The target is a bacterial helix-turn-helix domain-containing protein.

Target sequence: MNDLNQMRLLTIKEVSEMIQAKPATIYQWAETGVIPCFKLNGLLRFSEDDILAWIKNCKKESYLEYNTLADRRPRKGG

Starting minibinder sequence: SRRERALERIRFLLAIGADYILTAREQLADGDDVDDVEEDVRETFAMARRRIREFGRDVSGREARRFLRERRRLRRAAFEVVAAARAQ

The predicted pose of the binder on its target:
């Protein structure tokens, strides 16, 4: 019903505070396509829902790679 | 094409630089440590330089130099933000 309350766009600073990563790191992730983002007329914004989903997906991948290097690299050729 | 993809990546790197100027202002307005902000600015623009040089191999040399000049302009603006905060 109230979709505007669920479509919160975050700045780099807000994402940095949410996930406790430096802005420089998040910019690097955005440039390489690791973290979902929006380009709005030269500004970077992040959907809160997309970030939460992204965190949840990263958590699952870390679990599968228990005690080893976790990464978004393609692990299969097919 | 390879050239079009390179231009897209370079434009995104420049957008990151421009966005970081605003981010640095927000951090400093919130009382973040100036040294930490300066380090973040330095890291972000160093990454941008490396990537623009990398993708620049797929554009003309004149274009690559123009993009690197724009990156330097944005970096200078970001450090002016830091310098203003240090003068406070």
């Amino acid at each position: 019903m109230n979709d505007l309350n669920q479509m919160r766009l975050l700045t780099i600073k807000e994402v940095s505070e949410m996930i406790q990563a430096k802005p420089a790191t998040i910019y690097q992730w955005a440039e390489t396509g690791v973290i979902p983002c929006f380009k709005l007329n030269g500004l970077l914004r992040f959907s809160e829902d997309d970030i939460l989903a992204w965190i949840k997906n990263c958590k699952k991948e870390s679990y599968l790679e228990y005690n080893t290097l976790a990464d978004r690299r393609p692990r299969k050729g097919g | 094409s390879r050239r079009e993809r390179a231009l897209e990546r370079i434009r995104f790197l420049l957008a990151i630089g421009a966005d970081y100027i605003l981010t640095a202002r927000e951090q400093l307005a919130d009382g973040d440590d100036v040294d930490d902000v300066e380090e973040d600015v330095r890291e972000t623009f160093a990454m941008a330089r490396r990537r623009i040089r990398e993708f620049g191999r797929d554009v003309s040399g004149r274009e690559a130099r123009r993009f690197l000049r724009e990156r330097r302009r944005l970096r200078r603006a970001a450090f002016e933000v830091v310098a203003a905060a240090r003068a406070q």

All structures and outcomes here are computed predictions, and none is a measurement of binding.

## Round 1: R9->Y

On the binder's first helix, R9 forms a salt bridge with target E31 and a hydrogen bond to its backbone. Can tyrosine stand in for it?

Prediction: Computed binding goes down sharply, and the starting sequence remains the working design. The variant cannot be reliably placed on the target, so its contacts are unknown. A likely cause is the loss of the positive charge facing E31.

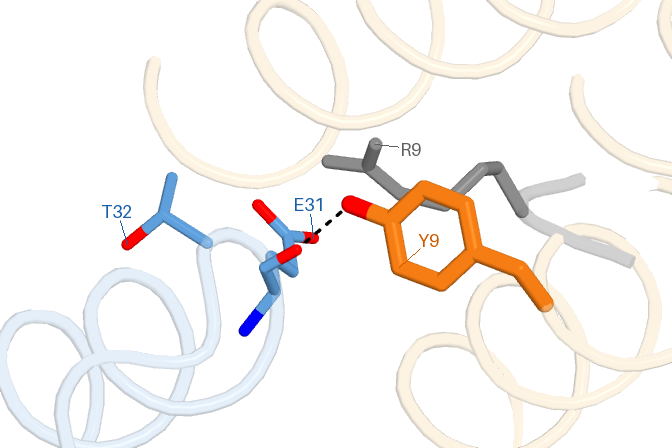
Binder R9->Y beside target E31 and T32, with the old side chain gray, the new one orange and target residues blue. These views use one predicted model apiece and draw its polar contacts as dashes; the discussion ignores those that don't recur across predictions.

## Round 2: L22->M and D40->A

Binder L22 only grazes target L43, while D40, on the second helix, rests against target K22. What happens when they become methionine and alanine?

Prediction: The pair comes out behind and is dropped. M22 still only grazes L43, and A40 has no lasting contact. Binder I16 also loses its packing against target E31, and binder T23 its hydrogen bond to target Y27. The interface may have shifted, but neither mutation can be blamed alone.

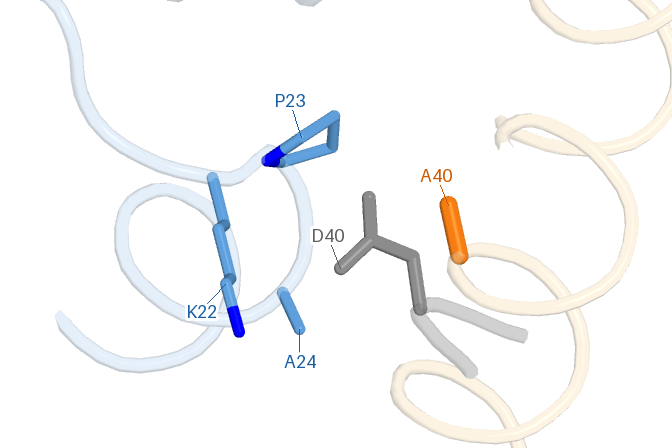
Binder D40->A near target K22, P23 and A24.

## Round 3: R51->L

From the second helix, binder R51 makes another salt bridge with target E31. Would a nonpolar leucine serve here?

Prediction: This is a large predicted loss, and arginine stays. No dependable bound arrangement emerges. Together with round 1, this suggests that E31 needs both arginines, and that one cannot cover for the other.

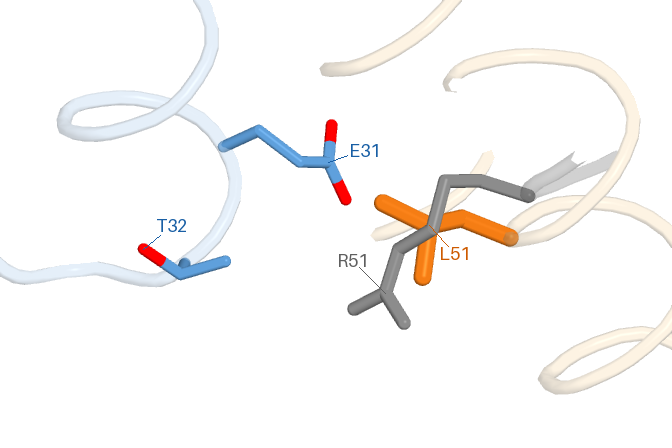
Binder R51->L beside target E31 and T32.

## Round 4: L13->H and D19->Y

Binder L13 lies against target E31. Binder D19 touches target Y27 and L44, hydrogen-bonds to Y27 and the L44 backbone, and forms a salt bridge with target R45. How do histidine at 13 and tyrosine at 19 fare?

Prediction: The modelled interaction gets much weaker, and both mutations are discarded. The complex is too uncertain for contacts to be read. A bulky, neutral ring would struggle to reproduce the bonds of D19, making that mutation the natural suspect, though neither is tested alone.

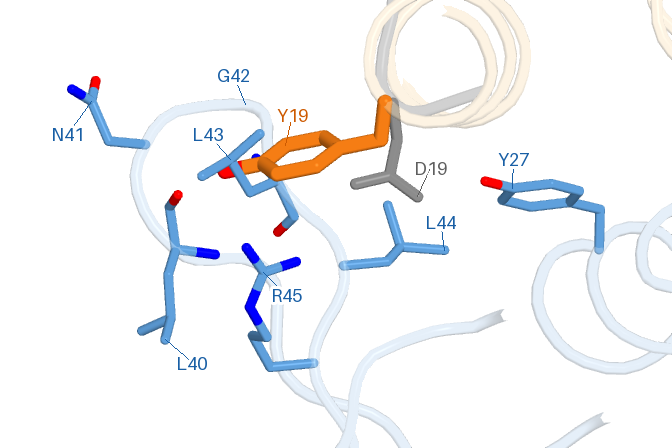
Binder D19->Y, laid onto the earlier design's pose, among target residues including Y27, L44 and R45.

## Round 5: M47->Y and F79->M

Binder M47, on the second helix, lightly brushes target Y27 and Q28, while F79, on the third, has no stable contact with the target. What do tyrosine at 47 and methionine at 79 bring?

Prediction: The variant comes out ahead and becomes the working design. Y47 lies against target Q28 and E31 and hydrogen-bonds to E31, although binder T44 loses contact with target Y27. M79 remains out of the interface. Tyrosine's reach and hydroxyl offer a plausible explanation, but an indirect contribution from M79 cannot be excluded.

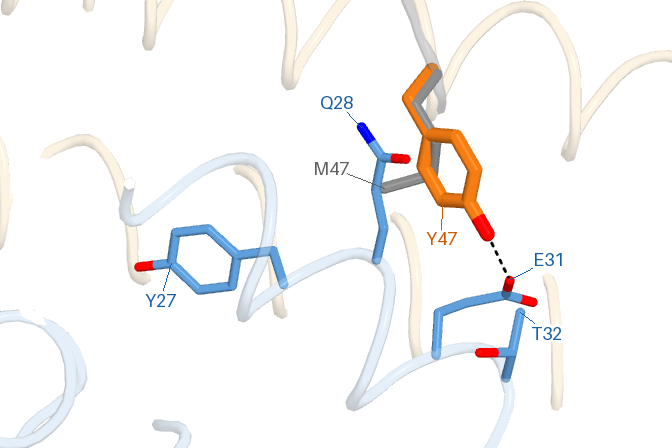
Binder M47->Y with target Y27, Q28, E31 and T32.

## Round 6: E39->D

Binder E39 sits on the second helix without a consistent target partner. Does shortening it to aspartate matter?

Prediction: Computed binding is essentially unchanged, so E39 stays. D39 finds no partner either, and keeping the same charge outside the interface probably disturbs little.

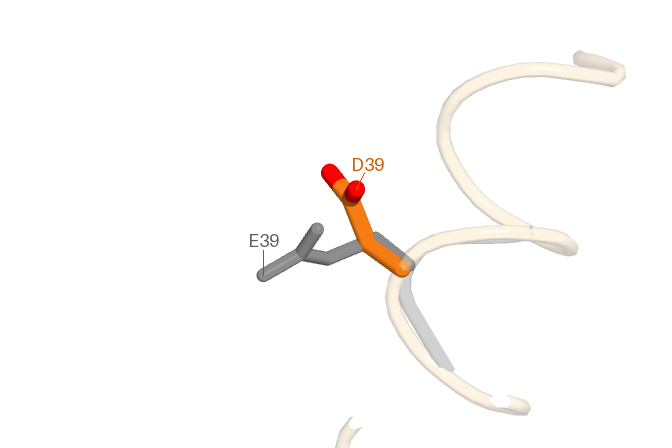
Binder E39->D, with no target residue near enough to draw.

## Round 7: D32->S

In a binder loop, D32 makes only marginal contact with target K13. What follows when serine removes its negative charge?

Prediction: The two designs come out about level, and the mutation is not kept. S32 has no persistent target contact, which suggests that the aspartate contributes little despite the nearby lysine.

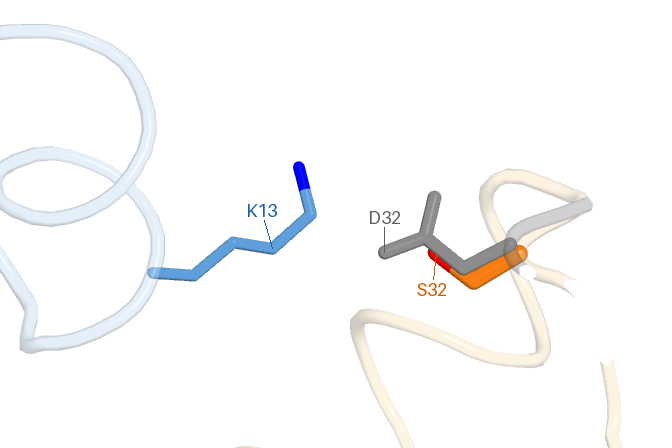
Binder D32->S near target K13.

## Round 8: L13->N

On the first helix, binder L13 presses a nonpolar side chain against target E31. How does a polar asparagine compare?

Prediction: The modelled interaction holds steady, and L13 remains. N13 keeps the packing and adds a hydrogen bond to E31, and binder R51 now also packs against that glutamate. The new bond may only repay the cost of taking the polar groups out of water.

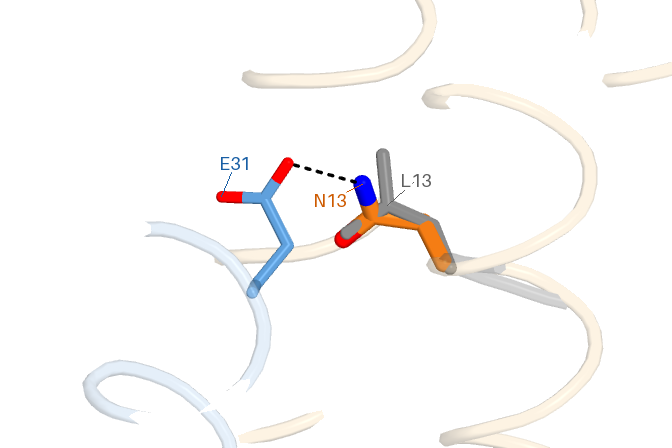
Binder L13->N beside target E31.

## Round 9: T23->V

Binder T23, on the first helix, sits against target I12 and hydrogen-bonds to target Y27. Valine has nearly the same shape, with a methyl in place of the hydroxyl. Is shape enough?

Prediction: Computed binding goes down, so threonine is retained. V23 still meets I12 but cannot make the hydrogen bond, which points to the hydroxyl as a useful part of this side chain.

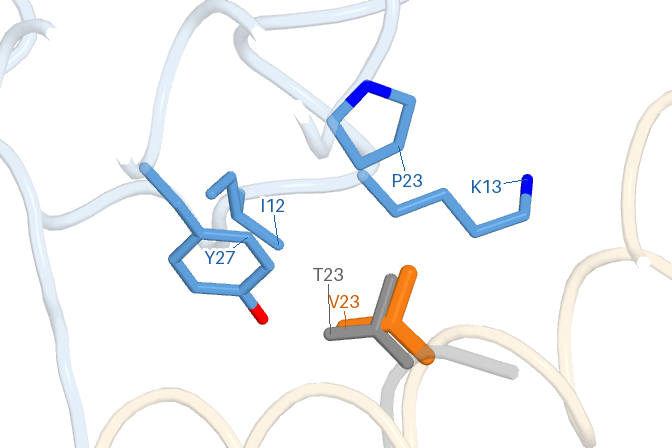
Binder T23->V among target I12, K13, P23 and Y27.

## Round 10: T23->I

Isoleucine offers more nonpolar surface than valine. What happens when it replaces binder T23, with its contact to target I12 and hydrogen bond to target Y27?

Prediction: The variant falls far behind the working design and is set aside. I23 touches I12 without bonding to Y27. In addition, binder I16 loses its packing against target E31, and binder D19 against target Y27 and L44. The extra bulk may push the first helix out of position.

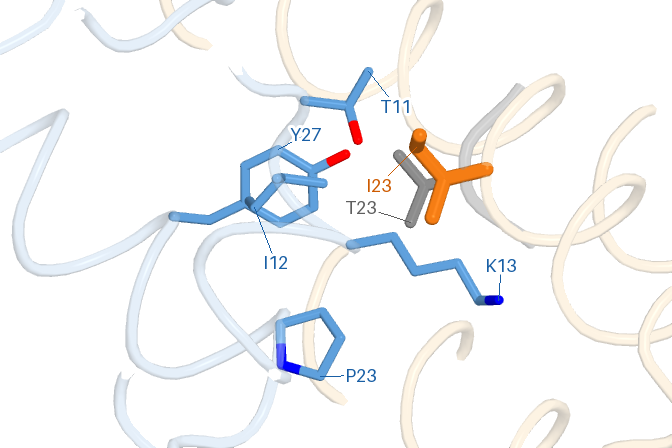
Binder T23->I among target T11, I12, K13, P23 and Y27.

## Round 11: T23->S and E43->W

Binder T23 engages target I12 and Y27, while E43, on the second helix, forms a salt bridge with target K22 and touches target A24. What do a small serine at 23 and a large tryptophan at 43 do?

Prediction: The predicted loss is large, and neither mutation is carried forward. S23 only skims target I12, K13 and Y27, and W43 scarcely reaches target A24 and Q28. Serine may need threonine's methyl to position its hydroxyl, or the missing salt bridge may dominate; this round cannot separate the two.

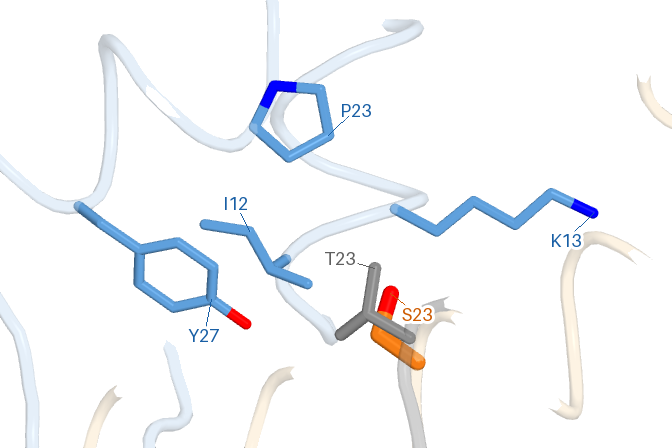
Binder T23->S among target I12, K13, P23 and Y27.

## Round 12: R11->K

Binder R11, on the first helix, just reaches target K39. Does exchanging one positive side chain for another make a difference?

Prediction: There is no appreciable change in computed binding, and R11 stays. K11 makes the same faint contact, consistent with a position at the margin of the interface.

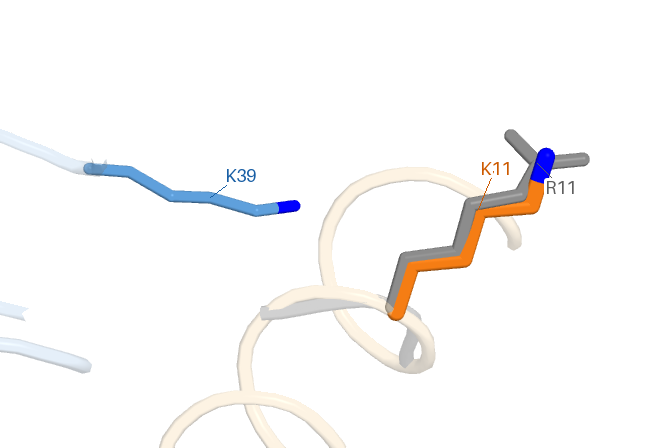
Binder R11->K near target K39.

## Round 13: Q27->N

Toward the end of the first helix, binder Q27 leans on target K13. How does the shorter amide of asparagine do?

Prediction: The modelled interaction gets weaker, and the mutation is dropped. N27 forms a hydrogen bond to K13 but gives up the packing. Contact along the lysine may be worth more here than a bond that competes with water.

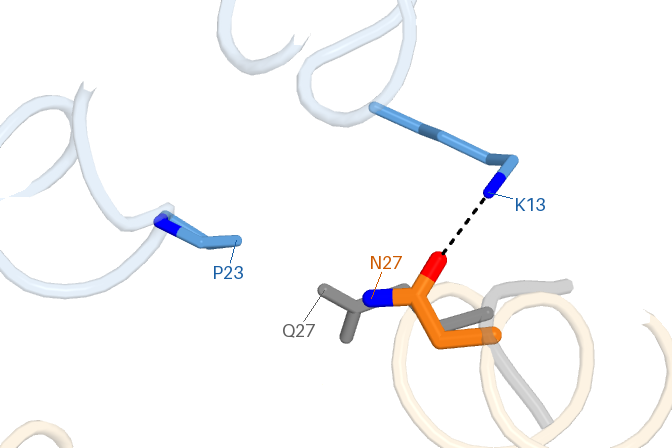
Binder Q27->N beside target K13 and P23.

## Round 14: Q27->M

Methionine is about as long as glutamine but nonpolar. What happens when it takes the place of binder Q27 against target K13?

Prediction: Computed binding goes up, and M27 joins the working design. It packs against both target K13 and P23, while binder T44 regains contact with target Y27. The lysine's carbon chain and the proline ring probably form a nonpolar patch that suits methionine, which would also explain the result with short, polar asparagine.

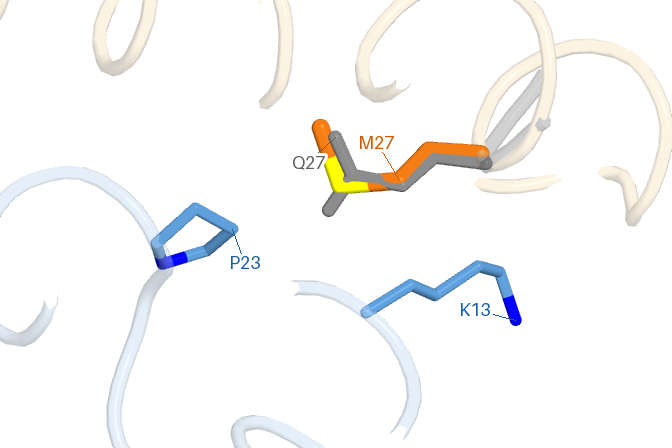
Binder Q27->M beside target K13 and P23.

## Round 15: R11->K

With M27 in place, binder R11 still only brushes target K39. Does lysine behave differently in this setting?

Prediction: The result is again roughly a tie, and arginine is kept. K11 has no sustained target contact, and binder E26 stops packing against target K13. Neither contact appears to count for much.

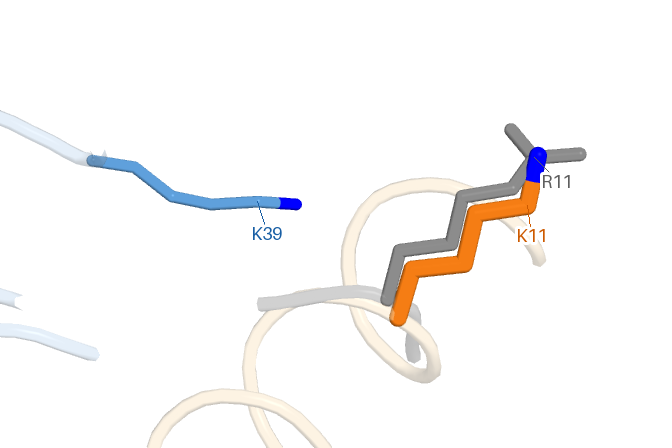
Binder R11->K shown with target K39.

## Round 16: Y20->M

On the first helix, binder Y20 rests against target P23 and Y27, and its backbone hydrogen-bonds to Y27. What comes of trading its ring for a flexible methionine?

Prediction: This is a predicted gain, and M20 enters the working design. It keeps both interactions with Y27 but no longer packs against P23. Binder D19 gains a hydrogen bond from its own backbone to Y27, while binder D40 loses its packing against target A24. The slimmer side chain may let the helix settle more favorably around Y27, though the contacts alone do not settle why.

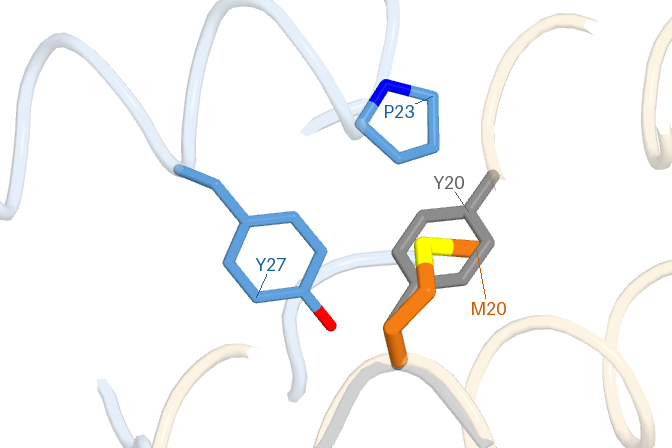
Binder Y20->M beside target P23 and Y27.

## The resulting design

The best design overall carries Y20->M, Q27->M, M47->Y and F79->M. It comes out far ahead of the start in the prediction, with a confidently modelled interface.

Final sequence: SRRERALERIRFLLAIGADMILTAREMLADGDDVDDVEEDVRETFAYARRRIREFGRDVSGREARRFLRERRRLRRAAMEVVAAARAQ

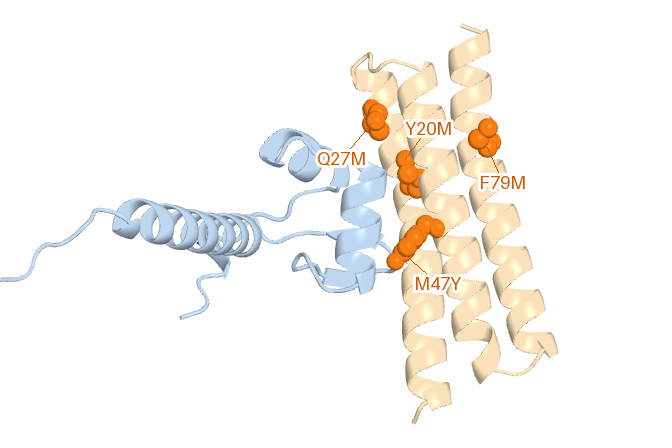
The whole final complex, with the target pale blue, the binder pale orange and the side chains that differ from the start as orange spheres.

## What this target wants

Around target E31, the predictions favor arginines at binder positions 9 and 51; a neutral replacement at either brings a large predicted loss. Binder Y47 adds packing and a hydrogen bond there, although its predicted benefit is seen only together with M79.

Around target Y27, they favor small polar side chains that make precise bonds. Binder position 23 does best with threonine, which both touches target I12 and bonds to Y27. Binder D19 links target Y27, L44 and R45 and looks worth preserving, though it is never changed alone. Nearby, flexible nonpolar methionines are favored at binder position 20, against target Y27, and position 27, against target K13 and P23. Binder F12 and I16 supply further nonpolar packing in the model but are untested.

The predictions argue against removing the charges that face target E31, putting a nonpolar side chain at binder position 23, or using a short amide at position 27. Paired mutations that remove binder D40 or E43, the acids near target K22, also come out behind. The mutations tried at binder positions 11, 13, 32 and 39 make little difference, and a new hydrogen bond alone does not guarantee stronger computed binding.